The binder, a nanobody, covered a mixed surface on an ABM domain-containing protein from Gammaproteobacteria: a helical face bearing aromatic, polar and charged side chains, and the β-strands beside it. None of these designs was made or assayed, so every structure and binding effect is a prediction.

Target sequence: MFEQGLFITAELQVKPDIDLDTAIAAIHSFCEGMNSEKGCSMALPLQDRENPRRFIFWERYEDKAAFEHHFQAEHTQKFIQSGLTELVQAFETQLLTEQK

Starting nanobody: DVQLVESGGGLVQAGGSLRLSCAASGFTFDFLYTYWGRQAPGKGREWVSGIIESDDSMAYASSVKGRFTISRDNAKNTLYLQMNNLKPEDTALYYCAKLARRRNMPLYWGQGTQVTVSS

Predicted complex (target, then binder):
Amino acid sequence: MFEQGLFITAELQVKPDIDLDTAIAAIHSFCEGMNSEKGCSMALPLQDRENPRRFIFWERYEDKAAFEHHFQAEHTQKFIQSGLTELVQAFETQLLTEQK
Amino acid sequence: DVQLVESGGGLVQAGGSLRLSCAASGFTFDFLYTYWGRQAPGKGREWVSGIIESDDSMAYASSVKGRFTISRDNAKNTLYLQMNNLKPEDTALYYCAKLARRRNMPLYWGQGTQVTVSS
Repeated sequence: MFEQGLFITAELQVKPDIDLDTAIAAIHSFCEGMNSEKGCSMALPLQDRENPRRFIFWERYEDKAAFEHHFQAEHTQKFIQSGLTELVQAFETQLLTEQK
Repeated sequence: DVQLVESGGGLVQAGGSLRLSCAASGFTFDFLYTYWGRQAPGKGREWVSGIIESDDSMAYASSVKGRFTISRDNAKNTLYLQMNNLKPEDTALYYCAKLARRRNMPLYWGQGTQVTVSS
């Protein structure tokens, strides 16, 4: 069970003219980078079983500042600049917990 | 409606300097991250330097660190890139980009400004 934090759920679509195996390798490398960030405790890439070009990323950051700092990471910029995917949508969420 | 416009590019000899500007207008929402990227002919896009919107933390690609300085003037909604000691490999179309704090985190970027460094 994860502690409270900033949870990101992101939907990515591999572009139609991109080789899927190339994109999958880049996704793995990107997630390895995210899992190495001190402020990121989880980065899990999930592939849609019905549309293999659709991916869901589930990520946990300690807080908003950690998520913002993530964009300074070289692995993040490499993935963005590669242009392999479109970001379809993303949600900044939190654990649903009981009020004390 | 939303617009990013880069300026300040041009032809310069190696060792020279240029200052790029990026004026932002029409935005009614917050951003996560603001940065300069570049694209050399026949090459992919490369991140150059960026600013975290919440705390103004700045970072640079290793290829430009010590030579380029990012800055901004929030009153003018303008981002700057001071480029010193320019090299032929810095030749590229330079563009600014802003990552919005919205549901799908749209990335906005301008048309870019050309920088050409002659030897």

Numbering runs sequentially along each chain, without an antibody scheme. At the start, CDR1 lay over the target's Phe67, Phe71 and Gln72, CDR2 met Glu68, His69 and Gln72, and CDR3 reached from the helices to the strand around Ala90. The framework leaned on target Gln77 and Gln81. Each step mutated the best design so far.

## Step 1: Y33V+I52F+S54G

The binder's Tyr33 lay against target Phe71 and hydrogen-bonded to Gln72, its Ile52 touched target Glu68, His69 and Gln72, and its Ser54 hydrogen-bonded to Glu68. Replacing all three was predicted to destabilize the complex severely. No reliable pose emerged. Two lost hydrogen-bonding groups or crowding by the new ring could have been responsible.

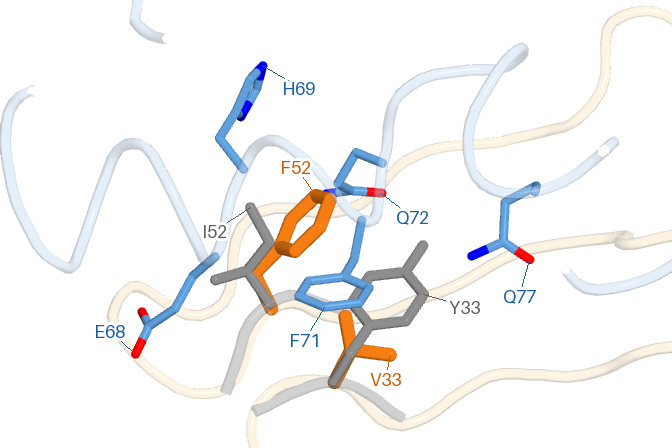
I52F and Y33V laid onto the earlier pose near target Glu68, His69, Phe71 and Gln72, with old side chains gray, new ones orange and target residues blue. In every panel, a dashed line is a polar contact in that particular model; only those that persist from model to model count as bonds in the text.

## Step 2: L99Y+R103H

In CDR3, Leu99 touched target Phe71, while Arg103 rested on target Phe91 and paired its backbone with Ala90. The variant ranked worse. Tyr99 reached target Ile80 as well as Phe71, and His103 kept Phe91, but the Ala90 pairing passed to binder Asn104, and binder Ala59 lost its backbone hydrogen bond to target Gln72. The bulkier tyrosine may have shifted how the nanobody sat.

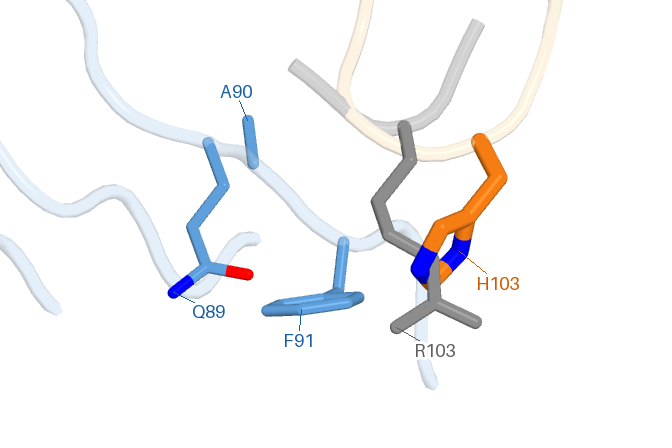
R103H beside target Gln89, Ala90 and Phe91.

## Step 3: L32I+M105I

Binder Leu32 contacted target Phe67 and Phe71, and binder Met105 lay against target Phe67, Leu87 and Ala90. With isoleucine at both positions, the modelled interaction got stronger, and this became the best design so far. Ile32 kept Phe71 and traded Phe67 for target Glu68, while Ile105 kept the methionine's partners and added Phe71. Stiffer, β-branched side chains probably suited this hydrophobic patch, though neither mutation was tried alone.

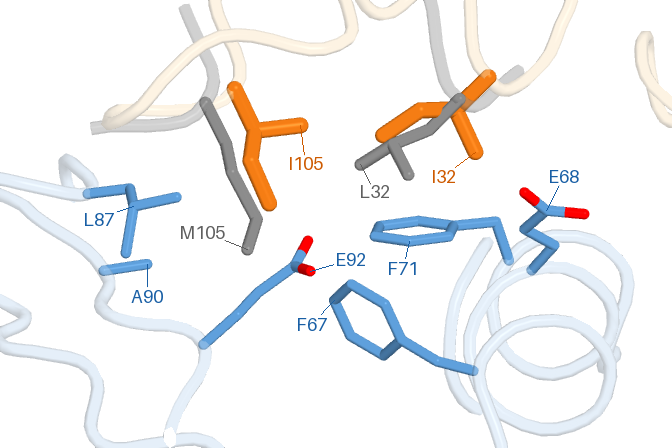
M105I and L32I with target Phe67, Glu68, Phe71, Leu87 and Ala90.

## Step 4: G50S+R101Y

The binder's Gly50 only grazed target Gln72, whereas its Arg101 formed a salt bridge with target Glu68, close to the like charge of Lys64. The predicted effect was strongly negative, and the nanobody could not be placed with confidence. Losing the salt bridge may have hurt, or there may have been no room for a side chain at position 50.

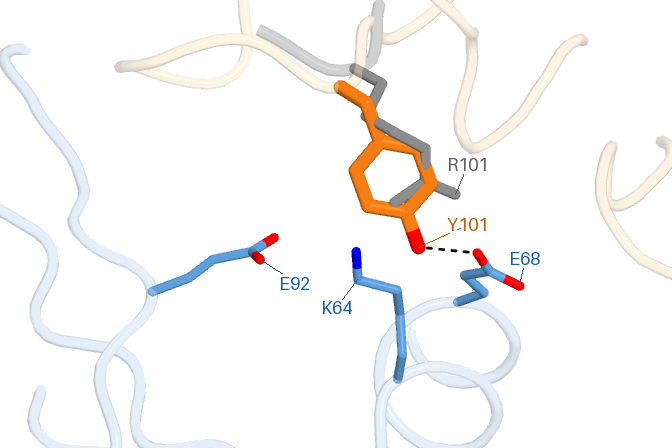
R101Y near target Lys64, Glu68 and Glu92.

## Step 5: A59T+R101K

Binder Ala59, now in marginal contact with target Gln72, became threonine, and binder Arg101, the partner of target Glu68, became lysine. This was a far poorer predicted binder, with no dependable pose. Keeping the positive charge was not enough: perhaps arginine's reach and forked hydrogen bonding mattered, or perhaps threonine crowded Gln72.

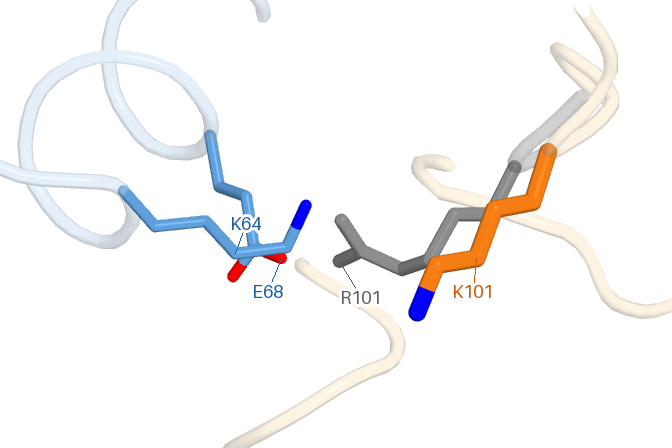
R101K near target Lys64 and Glu68.

## Step 6: Y33T+S54H+R101N

These mutations replaced binder Tyr33, which sat on target Phe71 and Gln72, and two polar partners of target Glu68, binder Ser54 and Arg101. The design ranked far worse. Its contacts could not be trusted, but the shorter threonine and asparagine plausibly fell short of the helix that tyrosine and arginine had reached.

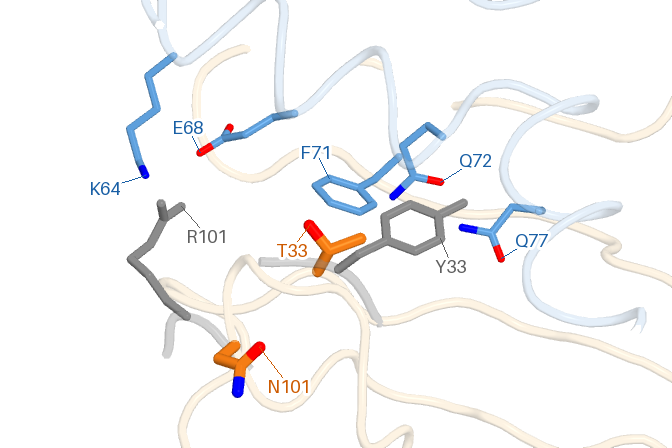
Y33T and R101N with target Lys64, Glu68, Phe71 and Gln72.

## Step 7: E53W+L107M

Binder Glu53 had no consistent target contact, and binder Leu107 just brushed target Ile80. The predicted effect was about neutral, and the pair was not kept. Neither new side chain engaged the target steadily, which may explain the indifference. Binder Asp55 lost a hydrogen bond to target His69, and binder Arg103 let go of target Ala90 and Phe91, at no evident cost.

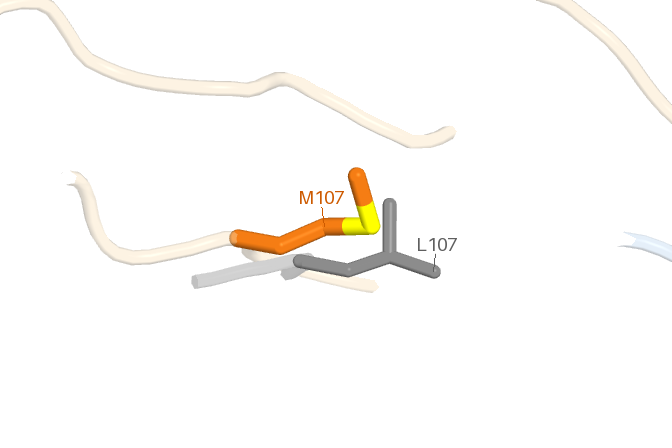
L107M, with the old binder laid onto the new pose and no target residue near enough to draw.

## Step 8: I52Q+S54N

In CDR2, Ile52 nestled among target Glu68, His69 and Gln72, and Ser54 hydrogen-bonded to that glutamate. With amides at both positions, the modelled interaction got much weaker, leaving no credible pose. Glutamine may have been too polar to replace the isoleucine's packing, or asparagine too long to reproduce the serine's bond.

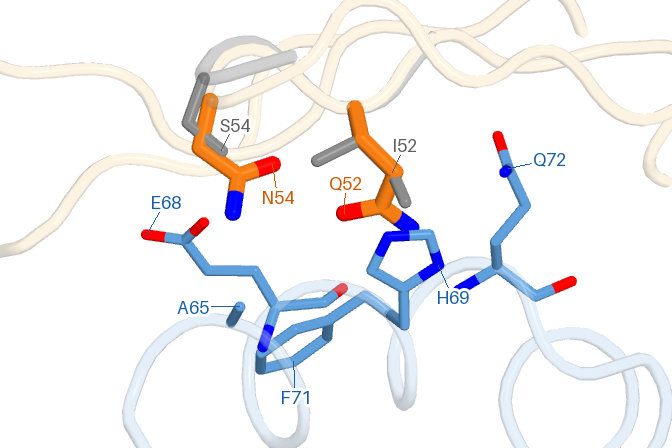
I52Q and S54N laid onto the earlier pose, near target Glu68, His69 and Gln72.

## Step 9: L99I+L107M

Binder Leu99 rested on target Phe71, and binder Leu107 hardly reached target Ile80. The two mutations were predicted to stabilize the complex and were carried forward. Ile99 stayed on Phe71, and Met107 now packed against Ile80. Binder Asn104 took over the backbone pairing with target Ala90 from Arg103 and added a side-chain hydrogen bond to the same backbone, while Arg103 left target Phe91 and binder Ile105 left Phe71. Since L107M had brought no gain alongside E53W, L99I or the combination probably reseated CDR3 along the strand.

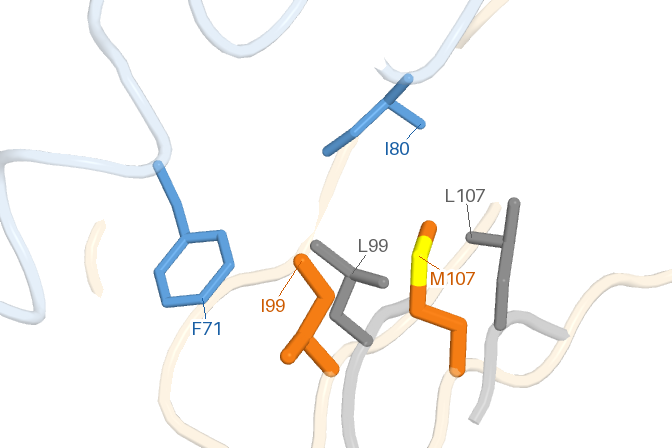
L99I and L107M with target Phe71 and Ile80.

## Step 10: Y33K+S54G

The binder's Tyr33 still contacted target Phe71 and Gln72, and its Ser54 still bonded to target Glu68. Lysine and glycine there made a much poorer predicted binder. No convincing pose remained. Lysine would offer Phe71 no ring, and glycine would offer Glu68 no hydroxyl, so either could have contributed.

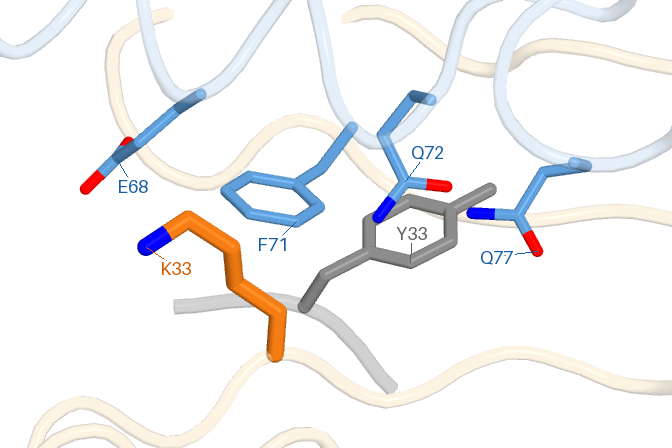
Y33K near target Glu68, Phe71, Gln72 and Gln77.

## Step 11: I99T+R101Y+R103Y

Within CDR3, Ile99 touched target Phe71, Arg101 lay along target Lys64 and bridged Glu68 and Glu92, and Arg103 skimmed target Ala90. The predicted effect was negative. Thr99 kept Phe71, Tyr101 packed against Lys64 and hydrogen-bonded to Glu68, and Tyr103 scarcely met target Gln89. A neutral hydrogen bond was probably a poor exchange for the salt bridges, and threonine offered less hydrophobic surface.

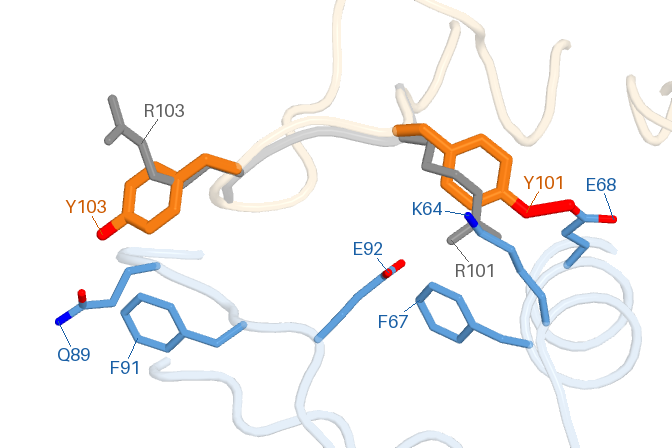
R101Y and R103Y with target Lys64, Glu68, Gln89, Phe91 and Glu92.

## Step 12: I51D+D55L

Binder Ile51 and Asp55 made only glancing contact with target Gln72 and His69, respectively. The variant ranked far worse and had no well-defined pose. Such light contacts do not explain that. Position 51 usually points into a nanobody's core, so a charge there may have disturbed the footing of CDR2.

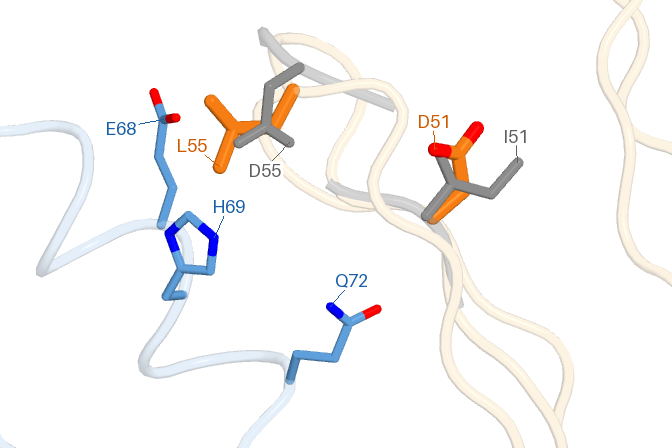
D55L and I51D laid onto the earlier pose, beside target Glu68, His69 and Gln72.

## Step 13: Y33R+N104Y

Binder Tyr33 held the target helix at Phe71 and Gln72, while binder Asn104 touched the target strand at Gln89 and hydrogen-bonded to Ala90. Mutating both was predicted to destabilize the complex greatly. The nanobody's placement became uncertain, possibly because its grips on helix and strand were disturbed together.

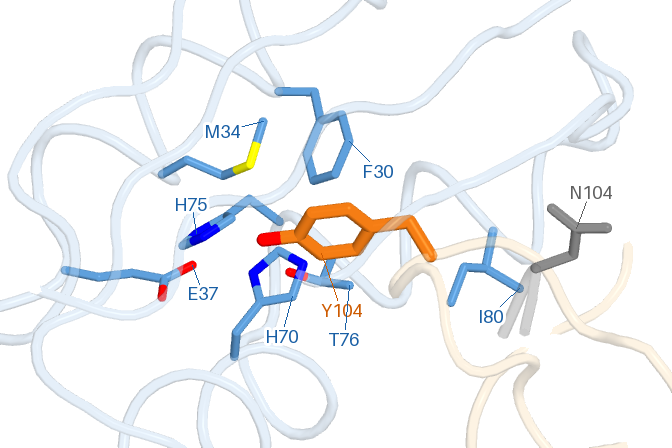
N104Y laid onto the earlier pose, with target Phe30, Met34, His70, His75 and Ile80 among the residues drawn.

## Step 14: Y33M+S57N+N104Q

Binder Tyr33 and Asn104, with those same contacts, changed along with binder Ser57, which lightly touched target His69 and Gln72. The modelled interaction got weaker. Met33 kept target Phe71 but lost Gln72, Asn57 settled against His69, and Gln104 had no lasting contact. Binder Ile32 replaced Ile105 on target Phe67, and binder Arg103 regained target Phe91. The added packing apparently could not repay the lost hydrogen bonds.

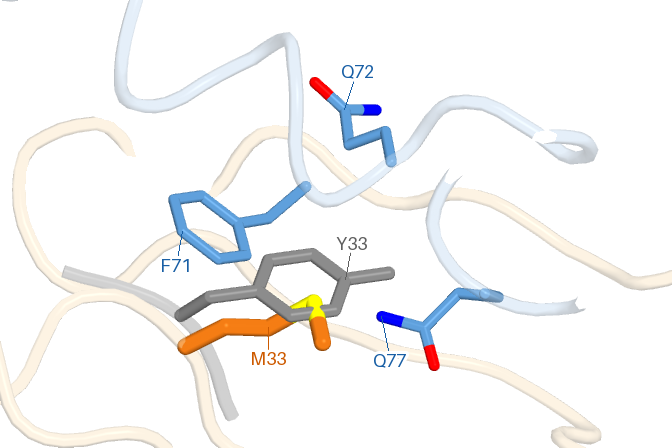
Y33M with target Phe71, Gln72 and Gln77.

## Step 15: F29L+M58S+R102G

Neither Phe29 nor Arg102 of the binder touched the target steadily, and its Met58 only brushed target Gln72. The result was a better predicted binder and became the best design so far. Leu29 stayed out of contact, while Ser58 and Gly102 merely grazed target Gln72 and Glu92, respectively.

The larger changes lay nearby. Binder Asp30 gained a salt bridge to target Lys64, Ile32 took over target Phe67 from binder Ile105, and binder Arg103 packed against target Phe91, although binder Arg101 lost its bridge to target Glu68. The benefit was probably indirect, perhaps from loops settling differently around smaller residues.

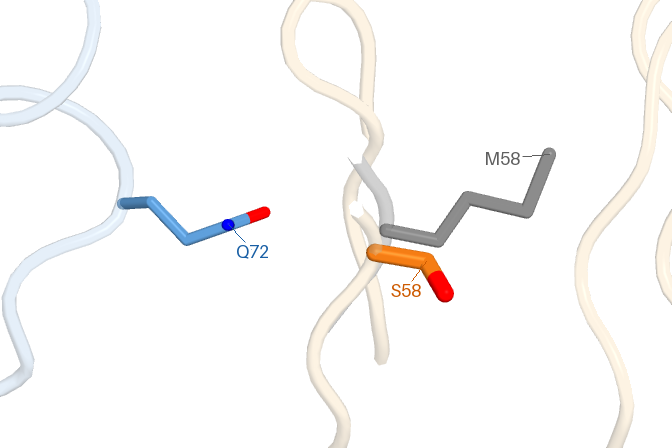
M58S beside target Gln72.

## Step 16: I32L+R101Y+N104S

The binder's Ile32 covered target Phe67, Glu68 and Phe71, its Arg101 lay along target Lys64 and bridged Glu92, and its Asn104 bonded to target Ala90. This combination ranked worse. Leu32 kept only Phe71, Tyr101 exchanged the salt bridge for more helix packing and a hydrogen bond to Glu68, and Ser104 barely reached the strand. Backbone bonds returned from binder Ala59 to target Gln72 and from binder Arg103 to Ala90, but seemingly did not compensate.

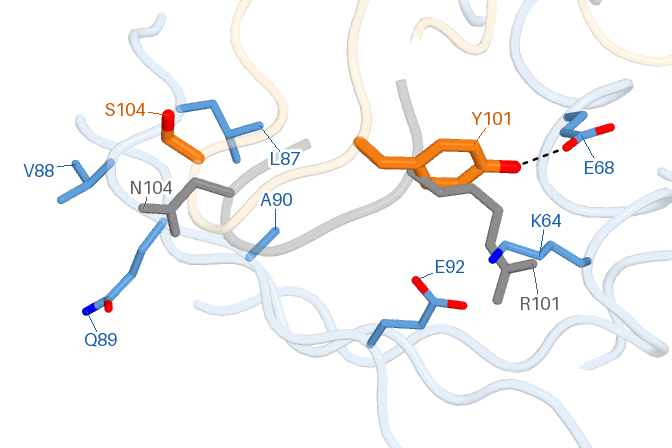
R101Y and N104S with target Lys64, Glu68, Gln89, Ala90 and Glu92.

## Step 17: I32R+R101K

Binder Ile32, on the target's Phe67 and Phe71, became arginine, and binder Arg101, paired with target Glu92, became lysine. The predicted effect was sharply negative, with no trustworthy pose. A positive charge on the aromatic patch, near target Lys64, was a likely liability, though R101K had also been part of a large loss in step 5.

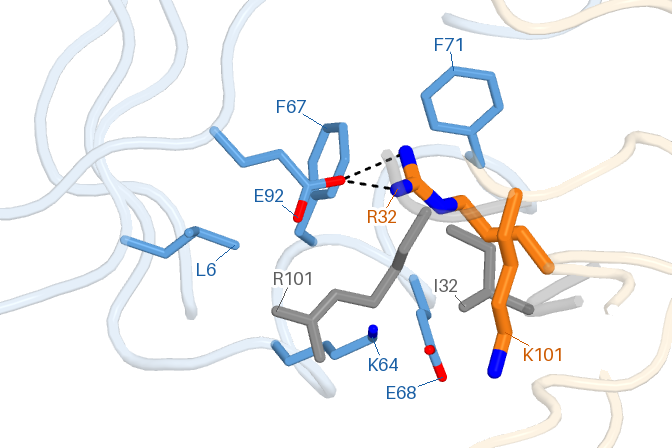
I32R and R101K with target Lys64, Phe67, Glu68, Phe71 and Glu92.

## Step 18: T34M+S58T

Binder Thr34 made no persistent target contact, and binder Ser58 sat at the fringe of target Gln72. The variant ranked about the same and was not adopted. Met34 and Thr58 remained just as peripheral, which probably explains the small effect, although binder Ile105 lost contact with target Leu87.

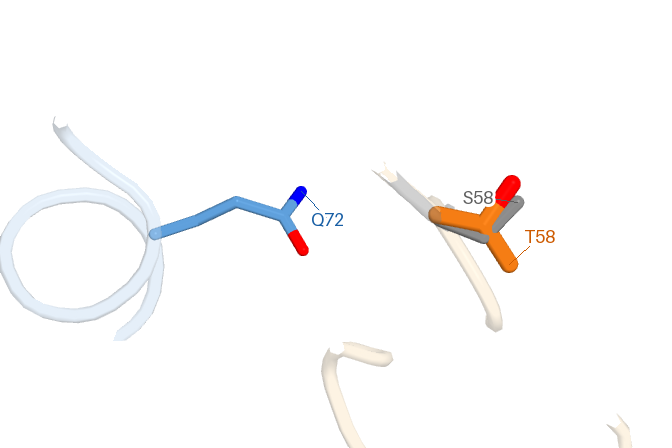
S58T beside target Gln72.

## The final design

The best design overall came from step 15 and carried F29L+L32I+M58S+L99I+R102G+M105I+L107M. It ranked far better than the start, and its interface was predicted with moderate confidence.

Final nanobody: DVQLVESGGGLVQAGGSLRLSCAASGFTLDFIYTYWGRQAPGKGREWVSGIIESDDSSAYASSVKGRFTISRDNAKNTLYLQMNNLKPEDTALYYCAKIARGRNIPMYWGQGTQVTVSS

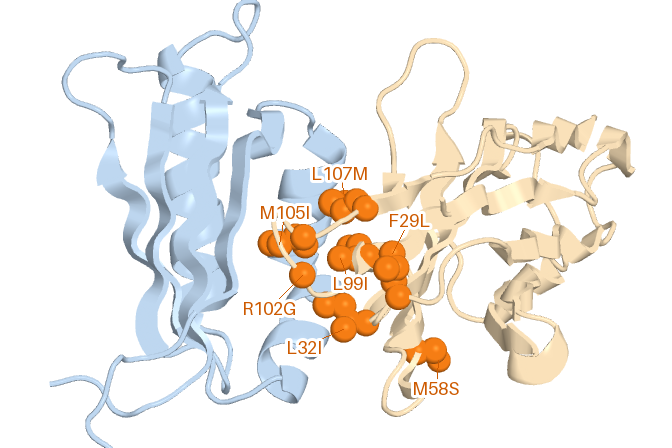
The whole final complex, with the target pale blue, the binder pale orange and side chains that differ from the start as orange spheres.

## What this target wants

The predictions favored compact hydrophobic side chains over the target's Phe67, Phe71 and Leu87, supplied by isoleucines at binder positions 32, 99 and 105. Around that patch they favored a tyrosine at 33 to cover Phe71 and bond to target Gln72, an isoleucine at 52 against the helix, and a serine at 54 for target Glu68. Binder Asn104 held the target's backbone at Ala90, while binder Asp30 and Arg101 matched the charges of target Lys64 and Glu92. Framework Trp47 and Tyr95 met target Gln81 but were never varied.

The predictions disfavored designs that replaced binder Tyr33, Ile52, Ser54, Arg101 or Asn104, even conservatively, or put a charge at position 32 or 51. Because mutations always came in groups, these preferences remain inferences about the individual positions.